Client: One arginine on a helix of my target, a DUF3791 domain-containing protein from Bacteroidales, is surrounded by side chains from my nanobody. How does the rest of the site look?

Target: MMNKIRYINMCITEFGKKFGMEPHIAFNYLKEYKGIDFLNRYYEAEHQLSLNDAINDLISICKRNGGTVE

Starting nanobody: QVQLVESGGGLVQAGDSLTLSCAASGRTSDIYDMGWFRQHPGKEREFVASIDSDDGSTYYADSVKGRFTISRDDVKNMVYLQMNSLKPEDTAVYYCAANVVSSSSGDYRRQDYWGQGTQVTVSS

Computed backbone of the complex, before any changes:
């Protein structure tokens, strides 16, 4: 059973690895552009996806809210 | 499924105001957020503004802060972009966009939806 906080930290880490960001940089980006809000709001569904699919969702959510990473 | 239709574009002069509208239809209860993007000739689409469908939080690109205001009408499923103090640099095709997230158990999906775009031209 994956804890929500542990899942969100895993997403932050993997997002950072994908884009060459240290975890704190990835967190600040995801927080600023609603990525963290999205994971909190939709944890029950998101944690059932592959990690790659979840990261793609984060890319899209952030871009629609002003993020520039893709 | 969600459909987005923009309206309100046109030709105006620098300093004028214009209001864009985006009508959403279909499974609008699944909309996570809506927003506006714009595409200048020969360039990629850029973020303009967005509004959260739940708590109404708004976000703006730095280039439009203080001049543009995004708002919504939940009864009509409309999102508006009030554009004040328009500049020639605001000339672009403006697109309404939405993140739609199915919350149904079993078949979770997040999808992007886009309108057809509406031209805004600001002459000096």
């Amino acid at each position: 059973m994956m804890n929500k906080i542990r899942y969100i930290n895993m997403c932050i880490t993997e997002f950072g690895k994908k884009f060459g960001m240290e975890p704190h940089i990835a967190f600040n980006y995801l927080k600023e552009y609603k990525g963290i809000d999205f994971l909190n709001r939709y944890y029950e569904a998101e944690h059932q996806l592959s990690l790659n699919d979840a990261i793609n969702d984060l890319i899209s959510i952030c871009k629609r809210n002003g993020g520039t990473v893709e | 499924q969600v459909q987005l239709v923009e309206s309100g574009g046109g030709l105006v002069q620098a300093g004028d105001s214009l209001t864009l509208s985006c009508a959403a239809s279909g499974r609008t209860s699944d909309i996570y957020d809506m927003g506006w993007f714009r595409q200048h000739p020969g360039k990629e689409r850029e973020f303009v503004a967005s509004i959260d469908s739940d708590d109404g939080s708004t976000y703006y690109a730095d280039s439009v802060k203080g001049r543009f205001t995004i708002s919504r009408d939940d009864v009509k499923n409309m999102v508006y972009l009030q554009m004040n103090s328009l500049k020639p640099e605001d000339t672009a095709v403006y697109y309404c966009a939405a993140n739609v997230v199915s919350s149904s158990s079993g078949d979770y999906r997040r999808q992007d939806y886009w309108g057809q775009g509406t031209q805004v031209t600001v002459s000096s």

Consultant: The structures and outcomes here are all computer predictions, not measurements. Numbering each chain sequentially, that arginine is R64. The binder's F37, F47, N99 and W114 lie against it, and D112 forms a salt bridge with it. Binder CDR1 and CDR2 meet target K34, R41 and N65, while CDR3 covers a helical surface including F38, Y42 and I61.

Client: What does Y108→M do in the binder's CDR3?

Consultant: It is predicted to be tolerated, with no real gain, so we keep the starting design. The tyrosine rests on target A45, E46 and L49 and hydrogen-bonds to E46. Methionine makes no lasting contact, but binder V101 reaches F38 and R109 reaches L49, which may compensate.

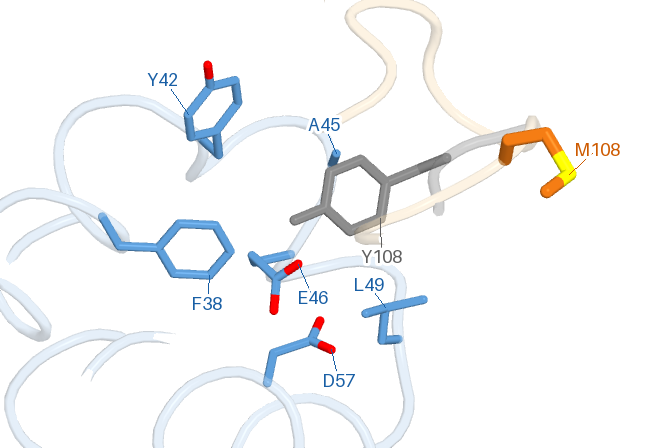
Y108→M near target A45, E46 and L49, with the old side chain gray, the new one orange and target residues blue. In every panel, a dashed line is a polar contact in that particular model; the text follows the consensus of the predictions, so the two can differ.

Client: And R110→I, in the same loop?

Consultant: The modelled interaction gets stronger, making this the best design so far. Isoleucine gives up the arginine's salt bridge to target D57 and hydrogen bond to S60, yet still sits against F38, D57 and I61. Binder V101 also gains F38, though N99 leaves I61. A compact hydrophobic side chain probably suits this partly nonpolar patch better.

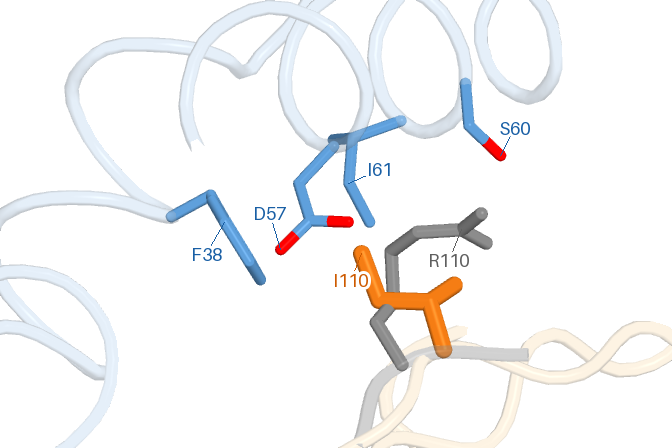
R110→I beside target F38, D57, S60 and I61.

Client: With I110 in place, what about Y108→G?

Consultant: That is predicted to diminish binding, so Y108 stays. Glycine only grazes target E46, L49 and D57, and binder V101 loses F38, despite new contacts elsewhere. Since methionine manages without the tyrosine's contacts, glycine's extra flexibility may be the problem.

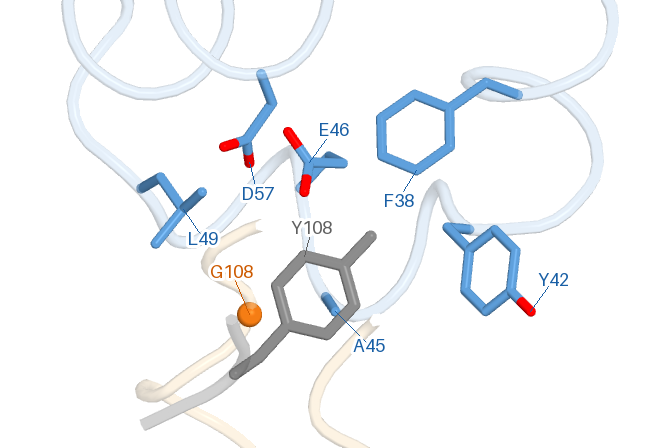
Y108→G near target A45, E46, L49 and D57.

Client: How does S50→Y fare in CDR2?

Consultant: It is predicted to be severely damaging. The serine hydrogen-bonds to target N65, and with tyrosine no reliable binding arrangement emerges. I suspect the ring has too little room.

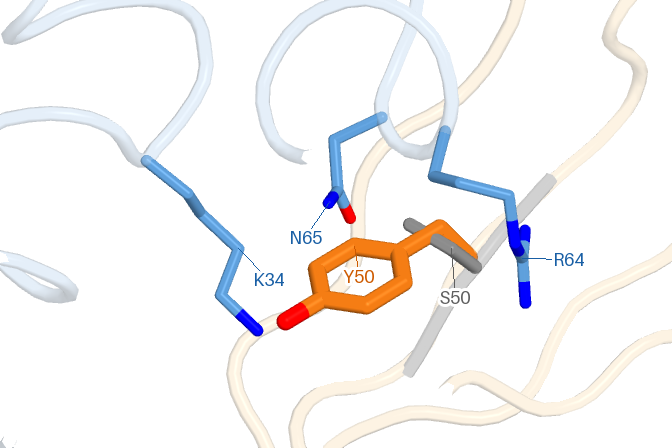
S50→Y laid onto the earlier design's pose, near target K34, R64 and N65.

Client: What about S50→K?

Consultant: This is expected to be a much weaker binder, with no trustworthy placement on the target. Lysine is flexible but far longer than serine, so crowding near target N65 is again plausible.

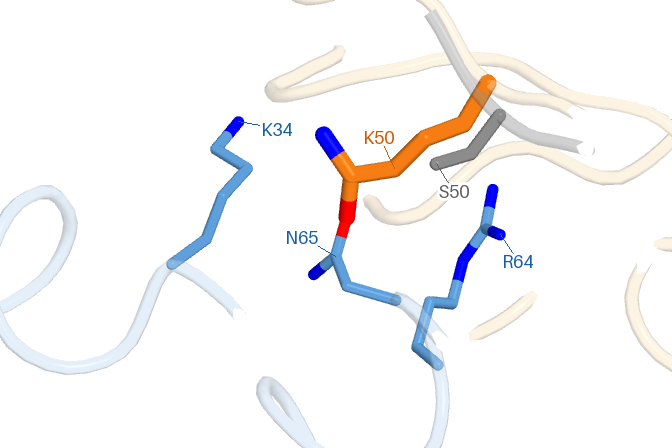
S50→K with target K34, R64 and N65.

Client: Suppose CDR3 takes N99→L/I110→P.

Consultant: The modelled interaction gets far weaker. Binder N99 normally touches target R64, and I110 covers F38, D57 and I61, but this variant has no dependable fit. Proline could distort the loop, or leucine could remove a useful polar group; the pair doesn't separate these possibilities.

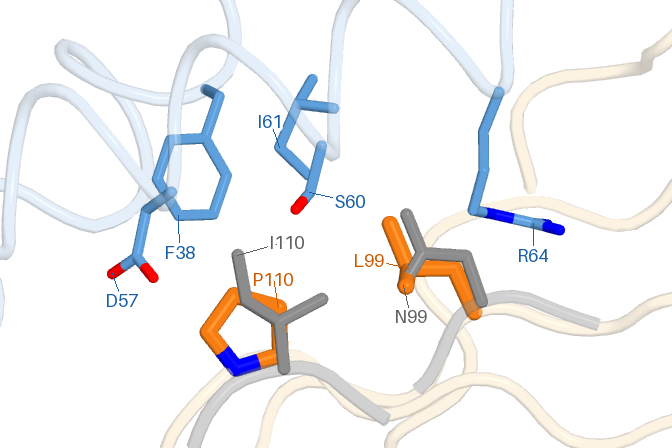
N99→L/I110→P among target F38, D57, S60, I61 and R64.

Client: And A97→Q/V101→Y, also in CDR3?

Consultant: Together they are predicted to boost binding greatly, giving a new best design so far. Glutamine reaches target R64, where alanine has no stable contact. Tyrosine keeps valine's contacts with F38 and Y42, extends to A45 and E46, and hydrogen-bonds to E46. Binder N99 also regains I61. Both larger side chains seem to fill unused space, though neither can be credited alone.

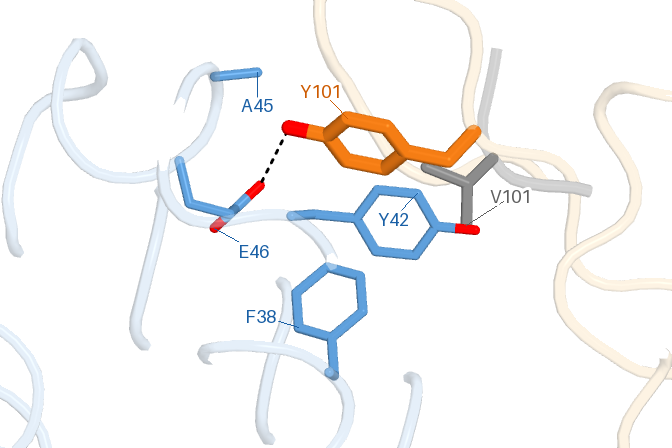
V101→Y against target F38, Y42, A45 and E46.

Client: Building on that, what does Y108→E do?

Consultant: It is predicted to diminish binding sharply. Y108 now touches only target A45, and glutamate holds on to nothing. Binder R109 gains a salt bridge to E46, but Q97 and W114 lose R64, N99 loses I61, and binder D55 approaches the like-charged target D37. The interface seems to shift broadly, perhaps because this acidic part of the target disfavors another negative charge.

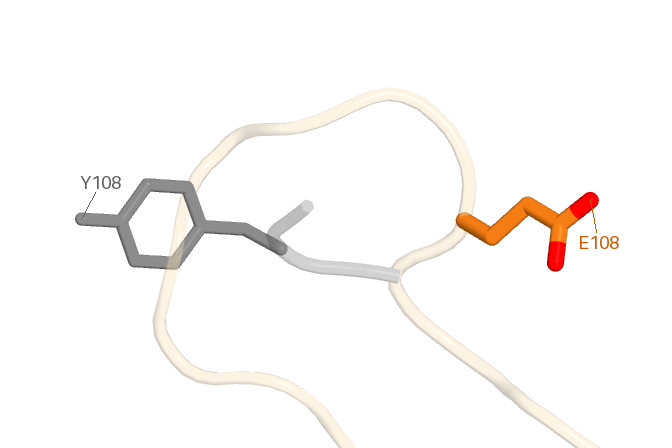
Y108→E with the old binder laid onto the new pose and no target residue close enough to be drawn.

Client: What happens with Y59→E/D112→E?

Consultant: I'd expect a far weaker binder, and the prediction gives no credible complex. Y59 in CDR2 lies against target K34, while D112 in CDR3 pairs with R64. Glutamates might seem suited to those positive partners, but one removes a ring and the other lengthens a salt-bridging side chain. Either could be responsible.

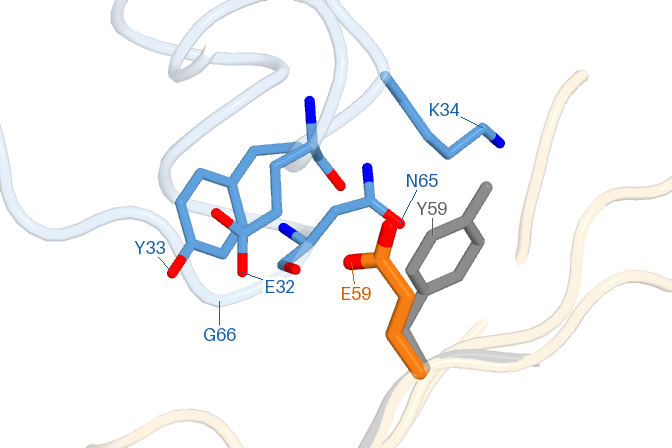
Y59→E laid onto the earlier design's pose, near target E32, Y33, K34, N65 and G66.

Client: How about D54→N/D112→V?

Consultant: That pair is predicted to be very damaging, leaving the binder's position uncertain. D54 in CDR2 only brushes target R41, whereas valine at 112 cannot form the salt bridge to R64. The latter is the likelier cause, but it isn't isolated here.

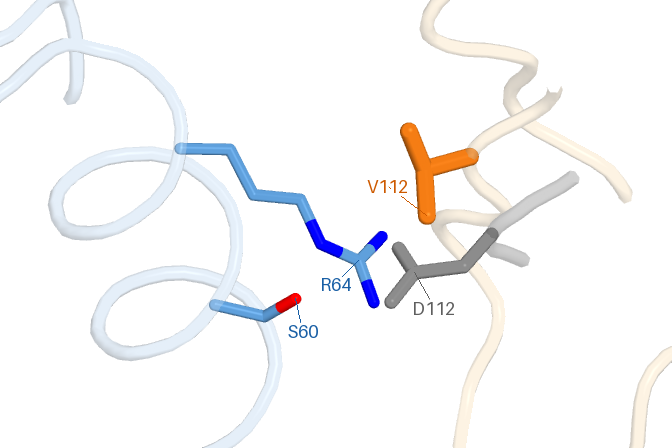
D112→V beside target S60 and R64.

Client: Back in CDR2, what about S50→H?

Consultant: The modelled interaction gets much weaker, with no convincing arrangement. Histidine can hydrogen-bond, but like tyrosine and lysine it is bulkier than serine. Size thus seems to be the constraint beside target N65.

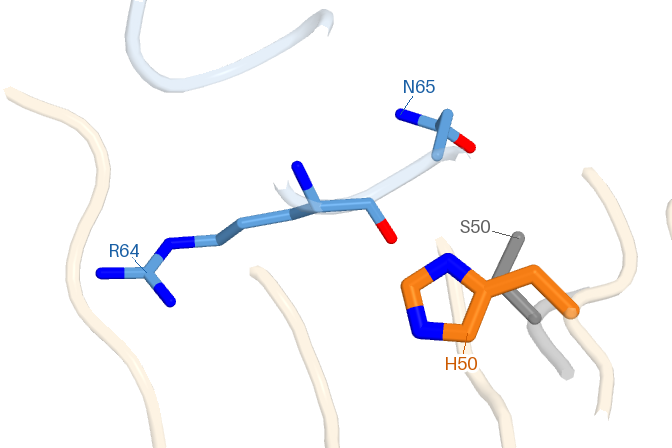
S50→H next to target R64 and N65.

Client: And Y101→W in CDR3?

Consultant: Tryptophan is predicted to diminish binding, so the tyrosine stays. It covers the same target residues, F38, Y42, A45 and E46, but loses the hydrogen bond to E46. That suggests the tyrosine's hydroxyl contributes something a larger ring cannot replace.

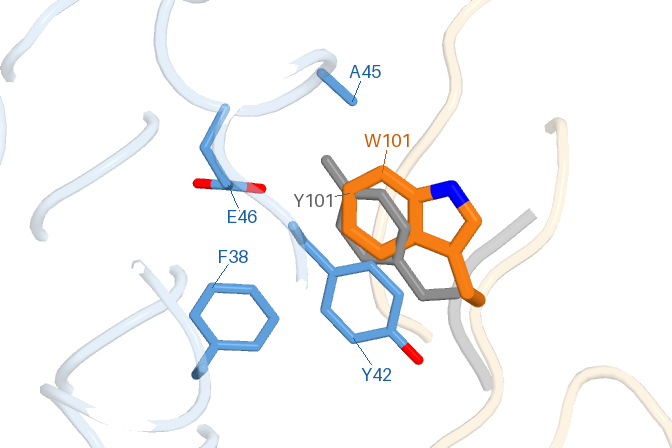
Y101→W against target F38, Y42, A45 and E46.

Client: What does D112→Y do by itself?

Consultant: It is expected to make a much weaker binder. Tyrosine lies against target S60 and R64 and hydrogen-bonds to S60, but the salt bridge disappears, and binder Q97 and W114 lose R64 too. The short acidic side chain may help organize that whole cluster.

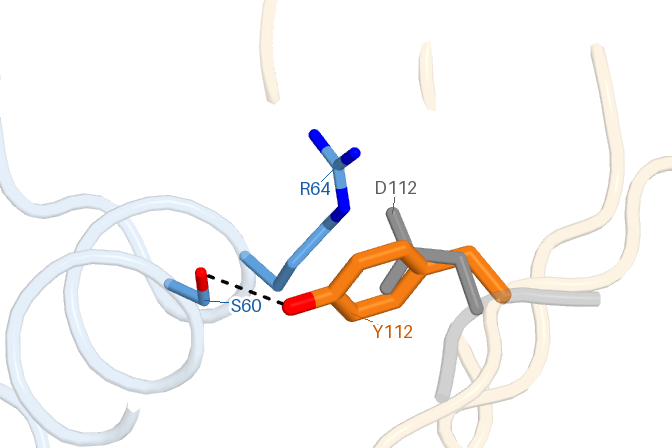
D112→Y beside target S60 and R64.

Client: What about D52→E/Y59→K in CDR2?

Consultant: Predicted binding drops steeply, and no reliable complex forms. Binder D52 makes salt bridges to target K34 and R41, and Y59 rests on K34. Glutamate could misplace the negative charge, while lysine could repel K34; this design cannot tell us which matters.

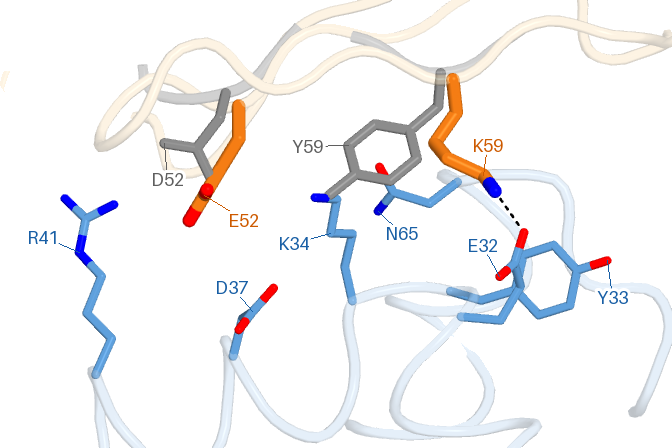
D52→E/Y59→K near target K34, D37 and R41.

Client: And D52→E alone?

Consultant: It too is predicted to be severely damaging, again without a dependable fit, so the lysine isn't needed to explain the pair. With the charge unchanged, length is the likely issue. One extra carbon may spoil the pairing with target K34 and R41 or push the carboxylate toward the nearby D37.

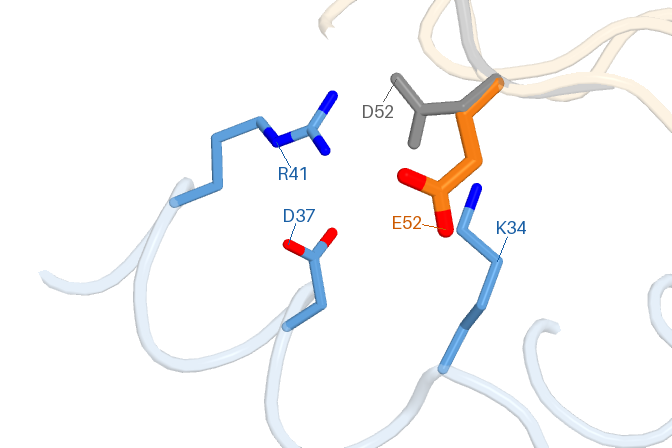
D52→E laid onto the earlier design's pose, with target K34, D37 and R41.

Client: How does N99→D fare in CDR3?

Consultant: It is predicted to be advantageous and becomes the best design so far. Aspartate retains asparagine's contacts with target I61 and R64 and adds a salt bridge to R64, although binder W114 loses touch with that arginine. The gain probably comes from adding a complementary charge with almost no change in shape.

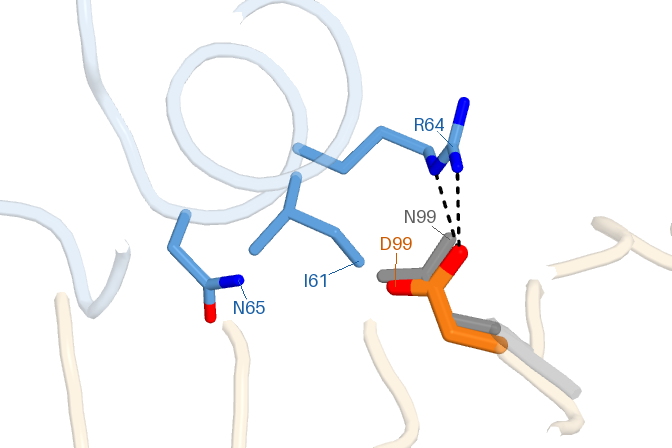
N99→D near target I61, R64 and N65.

Client: And Y59→Q in CDR2?

Consultant: The modelled interaction stays about the same, so we keep Y59. Glutamine trades the ring's contact with target K34 for a hydrogen bond to the backbone of E32. An aromatic residue therefore seems optional here.

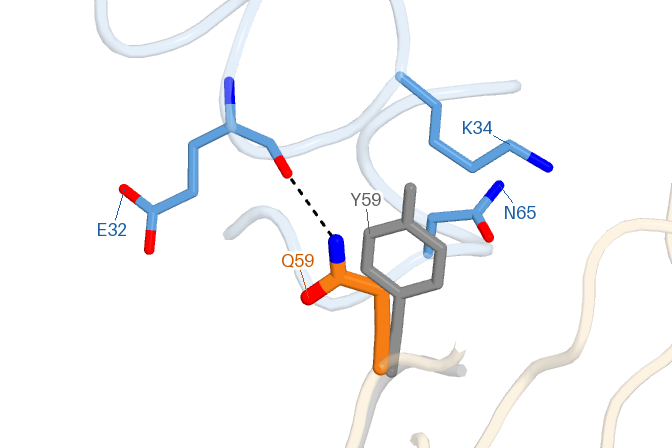
Y59→Q near target E32, K34 and N65.

Client: Which design comes out best overall?

Consultant: The one carrying A97→Q/N99→D/V101→Y/R110→I, all in CDR3. It is expected to be a far stronger binder than the starting nanobody, and its interface is predicted with confidence.

Its sequence is: QVQLVESGGGLVQAGDSLTLSCAASGRTSDIYDMGWFRQHPGKEREFVASIDSDDGSTYYADSVKGRFTISRDDVKNMVYLQMNSLKPEDTAVYYCQADVYSSSSGDYRIQDYWGQGTQVTVSS

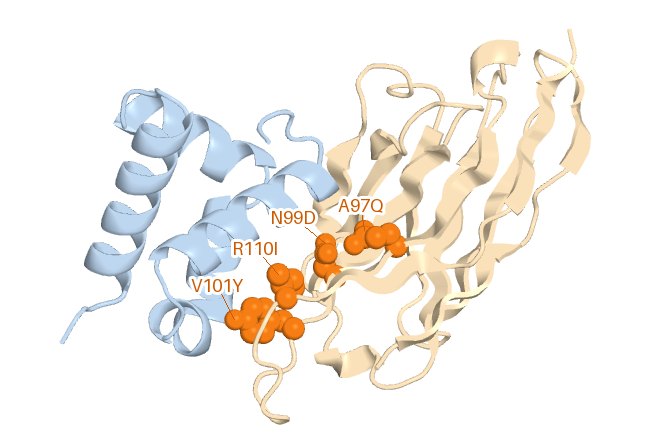
The whole final complex, with the target pale blue, the binder pale orange and the side chains that differ from the start as orange spheres.

Client: So what does this target want from a binder?

Consultant: The predictions favor aspartates at binder positions 99 and 112 to pair with target R64, with Q97, F37 and F47 alongside. On the surface around target F38, they favor hydrophobic I110 and a tyrosine at 101 whose hydroxyl reaches E46. Near target K34, R41 and N65, they favor the short D52 and small S50. Binder Y32 and D33 also sit in that region, though no edit tests them.

There is some freedom at binder 59 and 108, where glutamine and methionine, respectively, are tolerated in the designs where they appear. The predictions argue against bulk at 50, a longer acid at 52, tryptophan at 101, glycine or glutamate at 108, and giving up the aspartate at 112.